Biochemist: The target is dephospho-CoA kinase from a Candidatus Woesearchaeota archaeon.

Target sequence: MIIGLTGTICAGKSEVAKYLKSKGFECFVYSDILREEAAKRCIEQTRENLQKLGSSMKKEYGDGVLSKKILERVKTGKAVVDGVRTPCEVNELRRADDFFLIGVNAPPKVRYTRLRGRGRDGDPSSYEEFKRIDNLENRGKTEGQKINKCIKMADFLIINYGTLEDLKKKVDKMSEIFH

Starting binder sequence: QDEAFERLARFLGENVARNLRRQVEEASEEEAQGFFEIALRLADAEEESPEEAREALREFARSMGYDLDELLQ

Predicted starting complex, target first:
Amino acid sequence: MIIGLTGTICAGKSEVAKYLKSKGFECFVYSDILREEAAKRCIEQTRENLQKLGSSMKKEYGDGVLSKKILERVKTGKAVVDGVRTPCEVNELRRADDFFLIGVNAPPKVRYTRLRGRGRDGDPSSYEEFKRIDNLENRGKTEGQKINKCIKMADFLIINYGTLEDLKKKVDKMSEIFH
Amino acid sequence: QDEAFERLARFLGENVARNLRRQVEEASEEEAQGFFEIALRLADAEEESPEEAREALREFARSMGYDLDELLQ
Repeated sequence: MIIGLTGTICAGKSEVAKYLKSKGFECFVYSDILREEAAKRCIEQTRENLQKLGSSMKKEYGDGVLSKKILERVKTGKAVVDGVRTPCEVNELRRADDFFLIGVNAPPKVRYTRLRGRGRDGDPSSYEEFKRIDNLENRGKTEGQKINKCIKMADFLIINYGTLEDLKKKVDKMSEIFH
Repeated sequence: QDEAFERLARFLGENVARNLRRQVEEASEEEAQGFFEIALRLADAEEESPEEAREALREFARSMGYDLDELLQ
């Protein structure tokens, strides 16, 4: 069973991944694959270098290359892939016999409130700025627009409106399908 | 009601549309506003026919007892 997670900023993907890990799922993140490749190639693991490496690998081996490398690394048959962002990544992961895509979303005001509470550098300082950046990601020819396309490809949509306990209940309902 | 859902499902995917319907059915009016805002953003992501997807969402909202334009003003 391989579960892919896609979703909008501050929708709760990391909490879903954390909960699945506590239930025995092996967690994979695309940046870890890039870090392994960078180490093999003796490339300094700065954010900029990892982005360049990822783009280079996709140009040489195809847009699904990182998903293919994740599939090669799954050991237990129970894995979660956090941060699926493109239809090509989804399509490559679907080559596994038992793959499910989970979309995680929440209302923009809820997501903005969570973003303000985390306090990261470069985060928008107003709700209007948040909406503008969020719209660019969802409406333009950017990574955000691809995330909405991935969400539409999902097998299950979690709308994370409420508490962490509500989120865990929604994951548990879906896990009944995995058995 | 079923026709409105089927139109929405063509644009959002059957699984996503079904999950959305269930969550709207269980929602307070306040929660439903947030759920339809999410659905609208997904409909607007449709490459080929975003206006048709938005209209399908309006019809679905109406079948659930909501006027989409009024709800999201």

Structural biologist: All structures and binding outcomes here are computed predictions, not measurements.

Biochemist: What is expected from alanine in place of the binder's Glu46 and arginine in place of Glu47?

Structural biologist: Binding is likely far weaker than at the start. These loop glutamates form salt bridges with the target's Lys152 and Lys149, respectively, and without them no reliable pose emerges. Removing two negative charges and adding a positive one beside lysines is probably to blame.

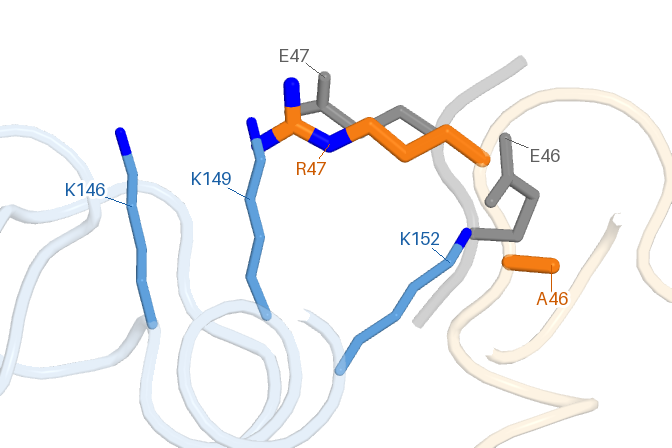
Ala46 and Arg47 near the target's Lys146, Lys149 and Lys152, with old side chains gray, new ones orange and target residues blue. Throughout, dashed lines are the polar contacts of just the one model drawn; the text follows the consensus of the predictions, so the two can differ.

Biochemist: Do alanine in place of Gly34 and glutamate in place of Asp44 tighten the hold?

Structural biologist: Seemingly yes, by the prediction, and both are carried forward. In helix 3, Gly34 only grazes the target's Pro107, whereas alanine packs against Pro107 and Tyr161. Neither residue at 44 makes lasting contact. Alanine may fill a gap and steady the helix, but its contribution isn't isolated.

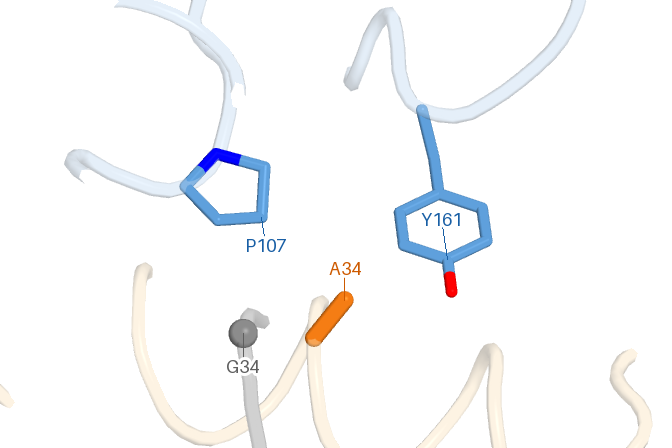
Ala34 with the target's Pro107 and Tyr161.

Biochemist: Are isoleucine in place of Val16 and leucine in place of Glu31 favourable?

Structural biologist: No, they are predicted to fall below the best design so far. In helix 2, isoleucine keeps valine's contacts with the target's Lys152 and Leu157 and adds Ala154. Leucine, like glutamate, rests on the target's Tyr161. These contacts don't explain the decline.

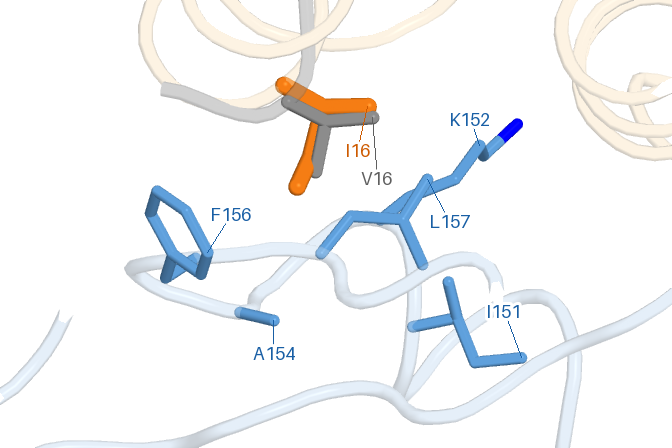
Ile16 among the target's Ile151, Lys152, Ala154, Phe156 and Leu157.

Biochemist: Does it bind better with alanine in place of Val16 and isoleucine in place of Glu26?

Structural biologist: No, modelled binding is far worse. Alanine gains a backbone hydrogen bond with the target's Lys152 but no longer reaches Leu157, while isoleucine gives up a salt bridge to the target's Lys173. Either loss could matter.

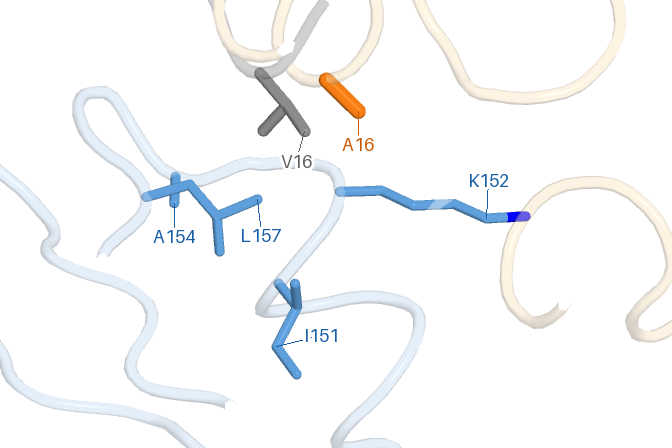
Ala16 near the target's Ile151, Lys152, Ala154 and Leu157.

Biochemist: What should we expect from tryptophan in place of Phe35 and phenylalanine in place of Arg41?

Structural biologist: Probably weaker binding. Tryptophan keeps the contact with the target's Ile159 and adds Leu157. But Arg41 packs on the target's Pro108 and pairs with Asp134, whereas phenylalanine hardly reaches Pro108 and cannot form a salt bridge. That may outweigh the extra packing.

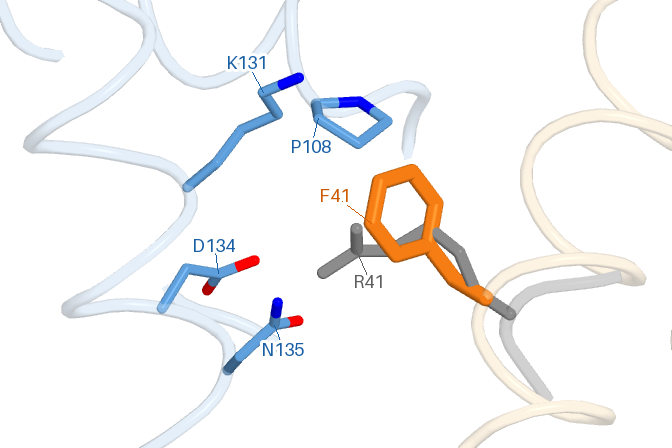
Phe41 near the target's Pro108, Lys131, Asp134 and Asn135.

Biochemist: Is the grip tighter with tryptophan in place of Phe11 and asparagine in place of Glu46?

Structural biologist: Seemingly not; the predicted grip loosens. The backbone of Phe11, in helix 1, hydrogen-bonds to the target's Lys152, which tryptophan merely brushes. Position 46 makes only glancing contacts either way, though losing its charge near lysines may also cost something.

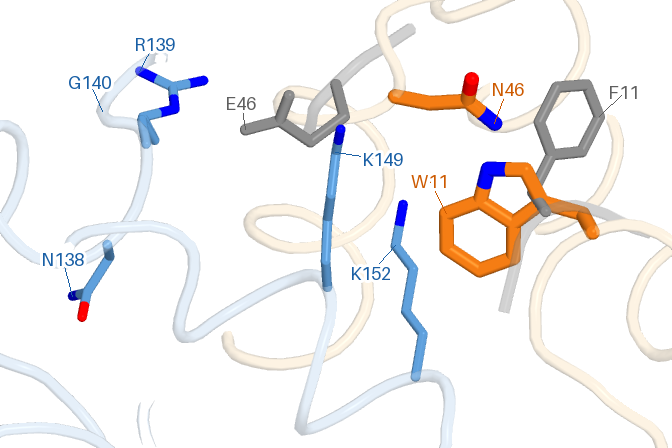
Trp11 and Asn46 with the target's Asn138, Arg139, Gly140, Lys149 and Lys152.

Biochemist: Do alanine in place of Asn15 and tyrosine in place of Leu42 help?

Structural biologist: No, they are computed to be highly unfavourable. Alanine still touches the target's Asp155. Tyrosine retains leucine's packing on the target's Asn148 and Ile151 and hydrogen-bonds to Asn105, but the backbone bond to Lys152 disappears, and the binder's Ala45 leaves Asn148. The ring may be too bulky.

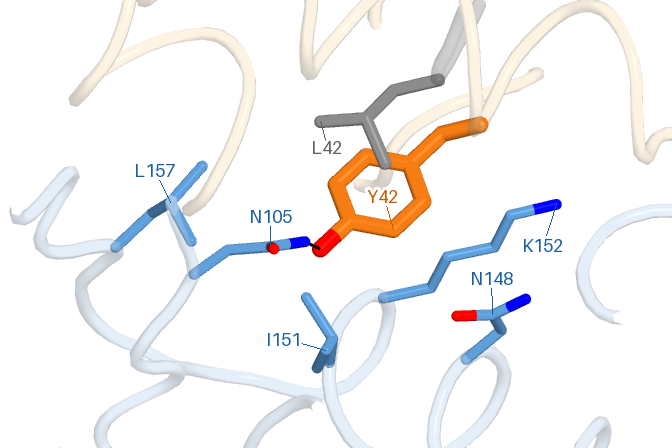
Tyr42 among the target's Asn105, Asn148, Ile151, Lys152 and Leu157.

Biochemist: Is binding better with valine in place of Ile38 and serine in place of Ala45?

Structural biologist: Yes, it is predicted to improve, making this candidate the best design so far. Valine covers the same target residues as isoleucine: Asn105, Ala106, Pro107 and Ile159. In the loop, serine keeps alanine's contacts with the target's Asn148 and Lys152 and adds Arg139. A small polar group plausibly suits those polar neighbours, though either replacement could be responsible.

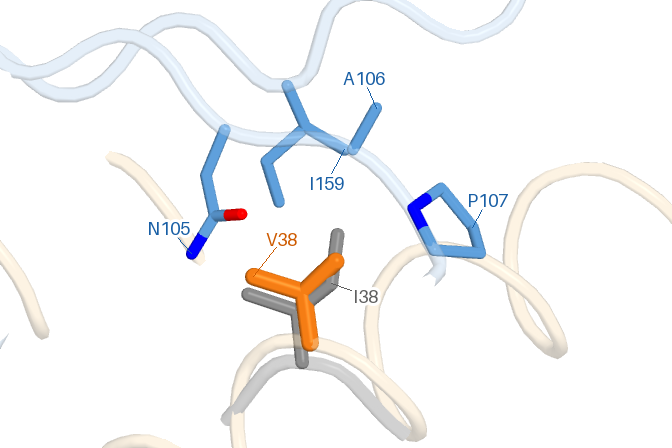
Val38 against the target's Asn105, Ala106, Pro107 and Ile159.

Biochemist: What is the expected effect of alanine in place of Asn19 and tryptophan in place of Arg22?

Structural biologist: Binding likely improves, and both replacements stay. Alanine still touches the target's Phe156 and trades a hydrogen bond to Leu157's backbone for packing on that residue. Arg22 scarcely meets Phe156, whereas tryptophan lies against it and the target's Lys170 and Lys173. A broad ring suits an aromatic neighbour and lysine's long carbon chain. The binder's Gln23 also engages the target's Ile159, although Glu26 and Arg41 lose their salt bridges.

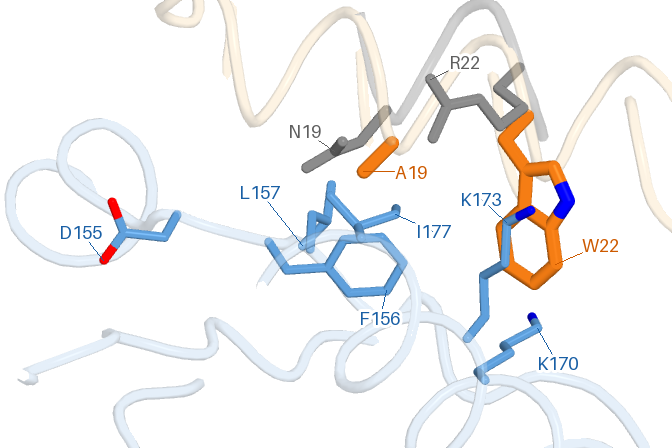
Ala19 and Trp22 with the target's Asp155, Phe156, Leu157, Lys170, Lys173 and Ile177.

Biochemist: Does it hold more tightly with phenylalanine in place of Leu42 and asparagine in place of Glu46?

Structural biologist: Seemingly not; the modelled hold is far looser. Phenylalanine packs on the target's Asn148, Ile151 and Lys152 but, like tyrosine, loses the backbone bond to Lys152. The binder's Val16 also leaves the target's Lys152 and Ala154. Position 46 remains peripheral, so I suspect crowding at 42.

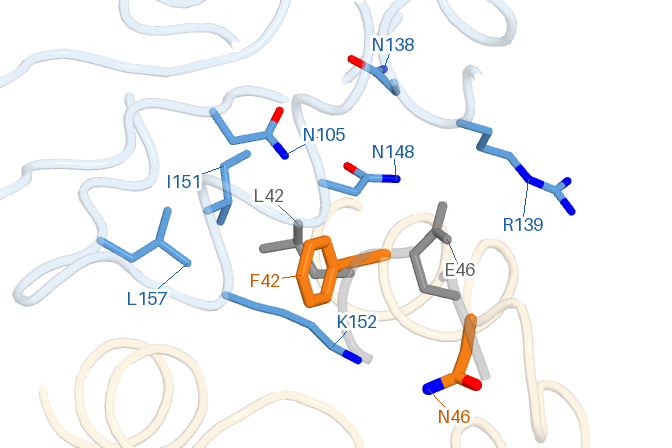
Phe42 and Asn46 with the target's Asn105, Asn138, Arg139, Asn148, Ile151, Lys152 and Leu157.

Biochemist: Are proline in place of Leu20 and proline in place of Ala34 favourable?

Structural biologist: No, predicted binding drops sharply. Position 20 loses its faint contact with the target's Ile159, while Pro34 keeps Tyr161 and adds Pro107. The pose shifts, pulling the binder's Phe11 and Val16 off the target's Lys152. Proline cannot donate a backbone hydrogen bond, so it may distort both helices.

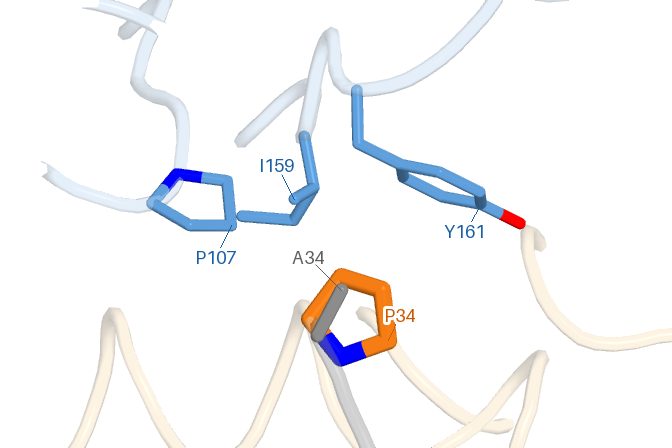
Pro34 near the target's Pro107, Ile159 and Tyr161.

Biochemist: Does it bind better with glutamine in place of Glu30 and leucine in place of Ala34?

Structural biologist: No, the prediction is worse. Glu30 packs against and hydrogen-bonds to the target's Tyr161, while glutamine makes no lasting contact. Leucine touches Tyr161 and Pro107, and the binder's Glu31 picks up a bond to Tyr161, but these apparently don't compensate.

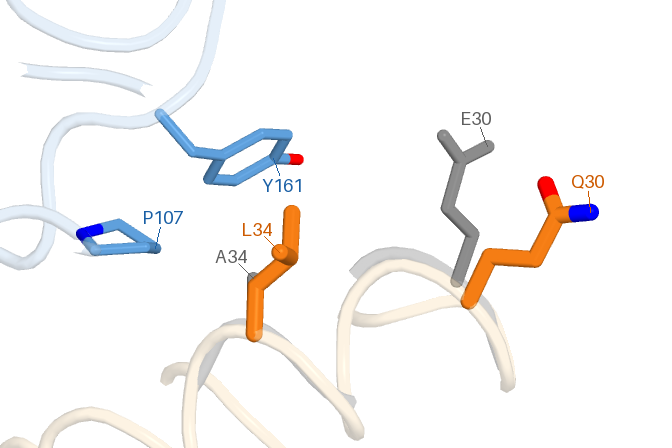
Gln30 and Leu34 with the target's Pro107 and Tyr161.

Biochemist: What do you expect from glutamine in place of Glu31 and alanine in place of Leu42?

Structural biologist: Likely much weaker binding. Glutamine stays on the target's Tyr161 and removes a negative charge near Asp166, which seems harmless. Alanine, however, loses all of leucine's contacts, and the binder's Ser45 lets go of the target's Asn148 and Lys152. Position 42 seems to need a medium-sized hydrophobic group.

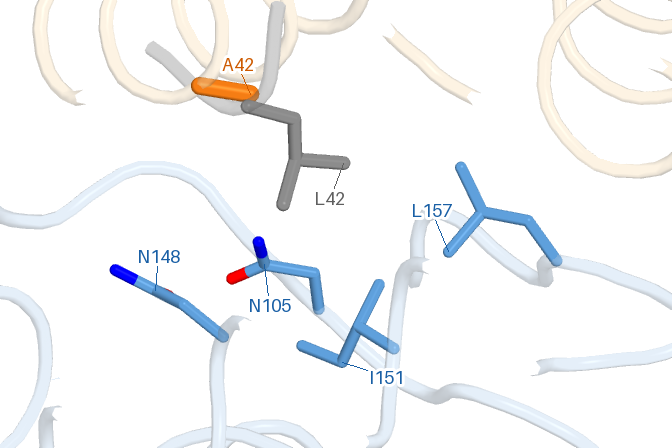
Ala42 near the target's Asn105, Asn148, Ile151 and Leu157.

Biochemist: Do tyrosine in place of Asn15 and isoleucine in place of Ala19 strengthen the grip?

Structural biologist: Seemingly not; the computed grip is much weaker. Tyrosine leaves the target's Asp155 and only skims Ala154. Isoleucine keeps Phe156 and Leu157, but the binder's Val16 and Trp22 both lose contacts. The added bulk may push helix 2 away.

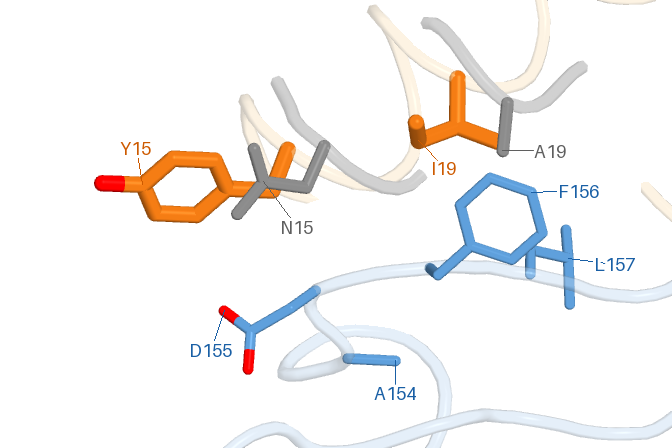
Tyr15 and Ile19 with the target's Ala154, Asp155, Phe156 and Leu157.

Biochemist: Are arginine in place of Trp22 and aspartate in place of Glu46 beneficial?

Structural biologist: No, they are predicted to be unfavourable. Arginine gives up tryptophan's packing on the target's Phe156, Lys170 and Lys173, and brings positive charge toward those lysines. Aspartate, like glutamate, only grazes the target. This supports a role for tryptophan without isolating it.

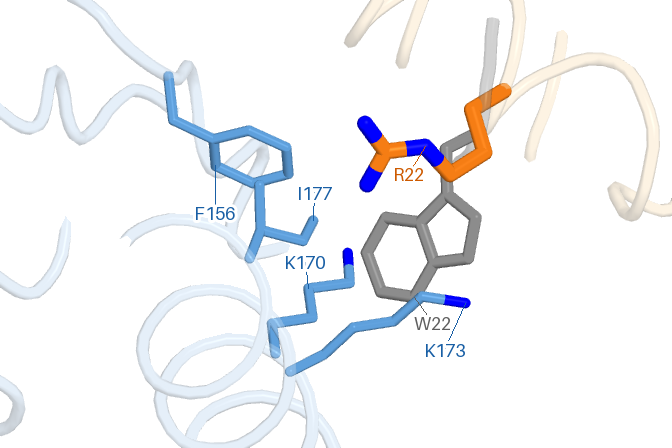
Arg22 near the target's Phe156, Lys170, Lys173 and Ile177.

Biochemist: Is binding better with aspartate in place of Asn15 and serine in place of Ala19?

Structural biologist: No, it is modelled as about the same, so neither is kept. Aspartate still packs on the target's Asp155, now with like charges close together. Serine keeps alanine's packing and adds a hydrogen bond to the backbone of the target's Leu157. These effects may cancel.

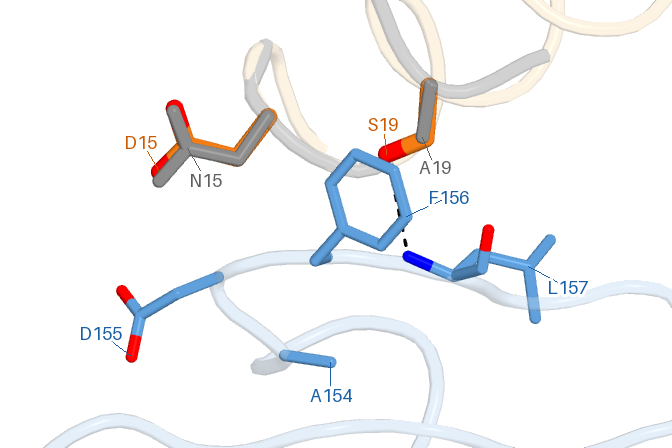
Asp15 and Ser19 with the target's Ala154, Asp155, Phe156 and Leu157.

Biochemist: What is expected of tyrosine in place of Leu20 and histidine in place of Glu47?

Structural biologist: Binding is likely far poorer than for the best design so far. Tyrosine packs on the target's Ile159, which leucine hardly reaches, but histidine loses Glu47's salt bridge, by now with the target's Lys152. Both candidates lacking this glutamate fare badly, suggesting its charge matters.

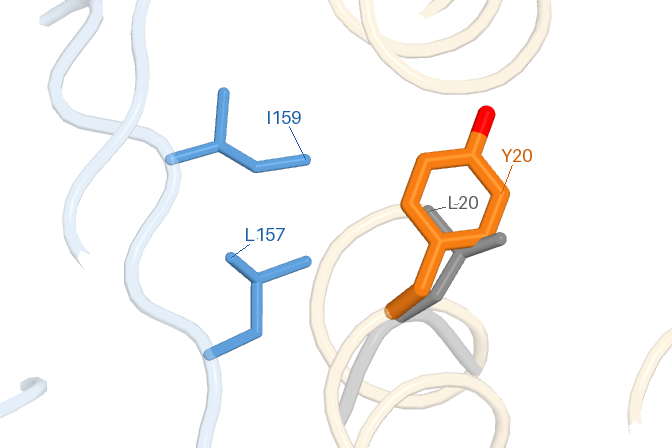
Tyr20 with the target's Leu157 and Ile159.

Biochemist: Which design is best overall?

Structural biologist: The one combining Ala19, Trp22, Ala34, Val38, Glu44 and Ser45. It is predicted to bind far better than the starting design, with a confidently modelled interface.

Its sequence: QDEAFERLARFLGENVARALRWQVEEASEEEAQAFFEVALRLAESEEESPEEAREALREFARSMGYDLDELLQ

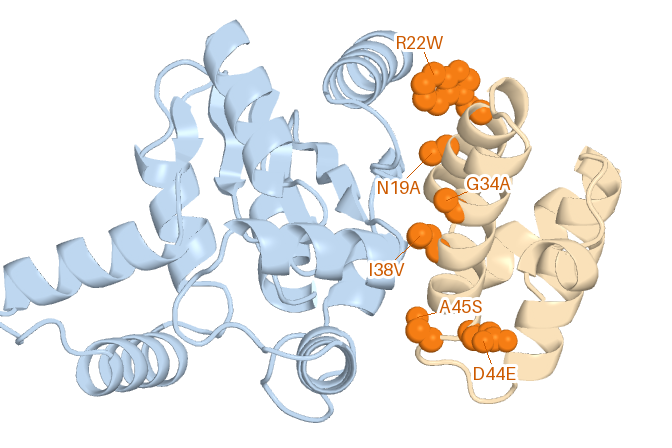
The whole final complex, with the target pale blue, the binder pale orange and side chains that differ from the start as orange spheres.

Biochemist: What does this target want from a binder?

Structural biologist: The predictions favour close packing along the target's strand from Phe156 to Ile159. Helix 2 supplies a compact residue at 15, valine at 16, a small one at 19, tryptophan at 22 and Gln23 for backbone hydrogen bonds. Helix 3 sets Glu30 and Ala34 against the target's Tyr161, Phe35 and Val38 against Ile159, Arg41 against Pro108, and Leu42 against Asn148 and Ile151. The target's Lys152 is held by Glu47's charge and the backbones of Phe11, Leu42 and Ser45.

The predictions disfavour aromatics or alanine at 42, bulk at 15 and 19 together, prolines within helices and removing the loop's negative charges. Since the replacements come in pairs, each single-position preference remains an inference.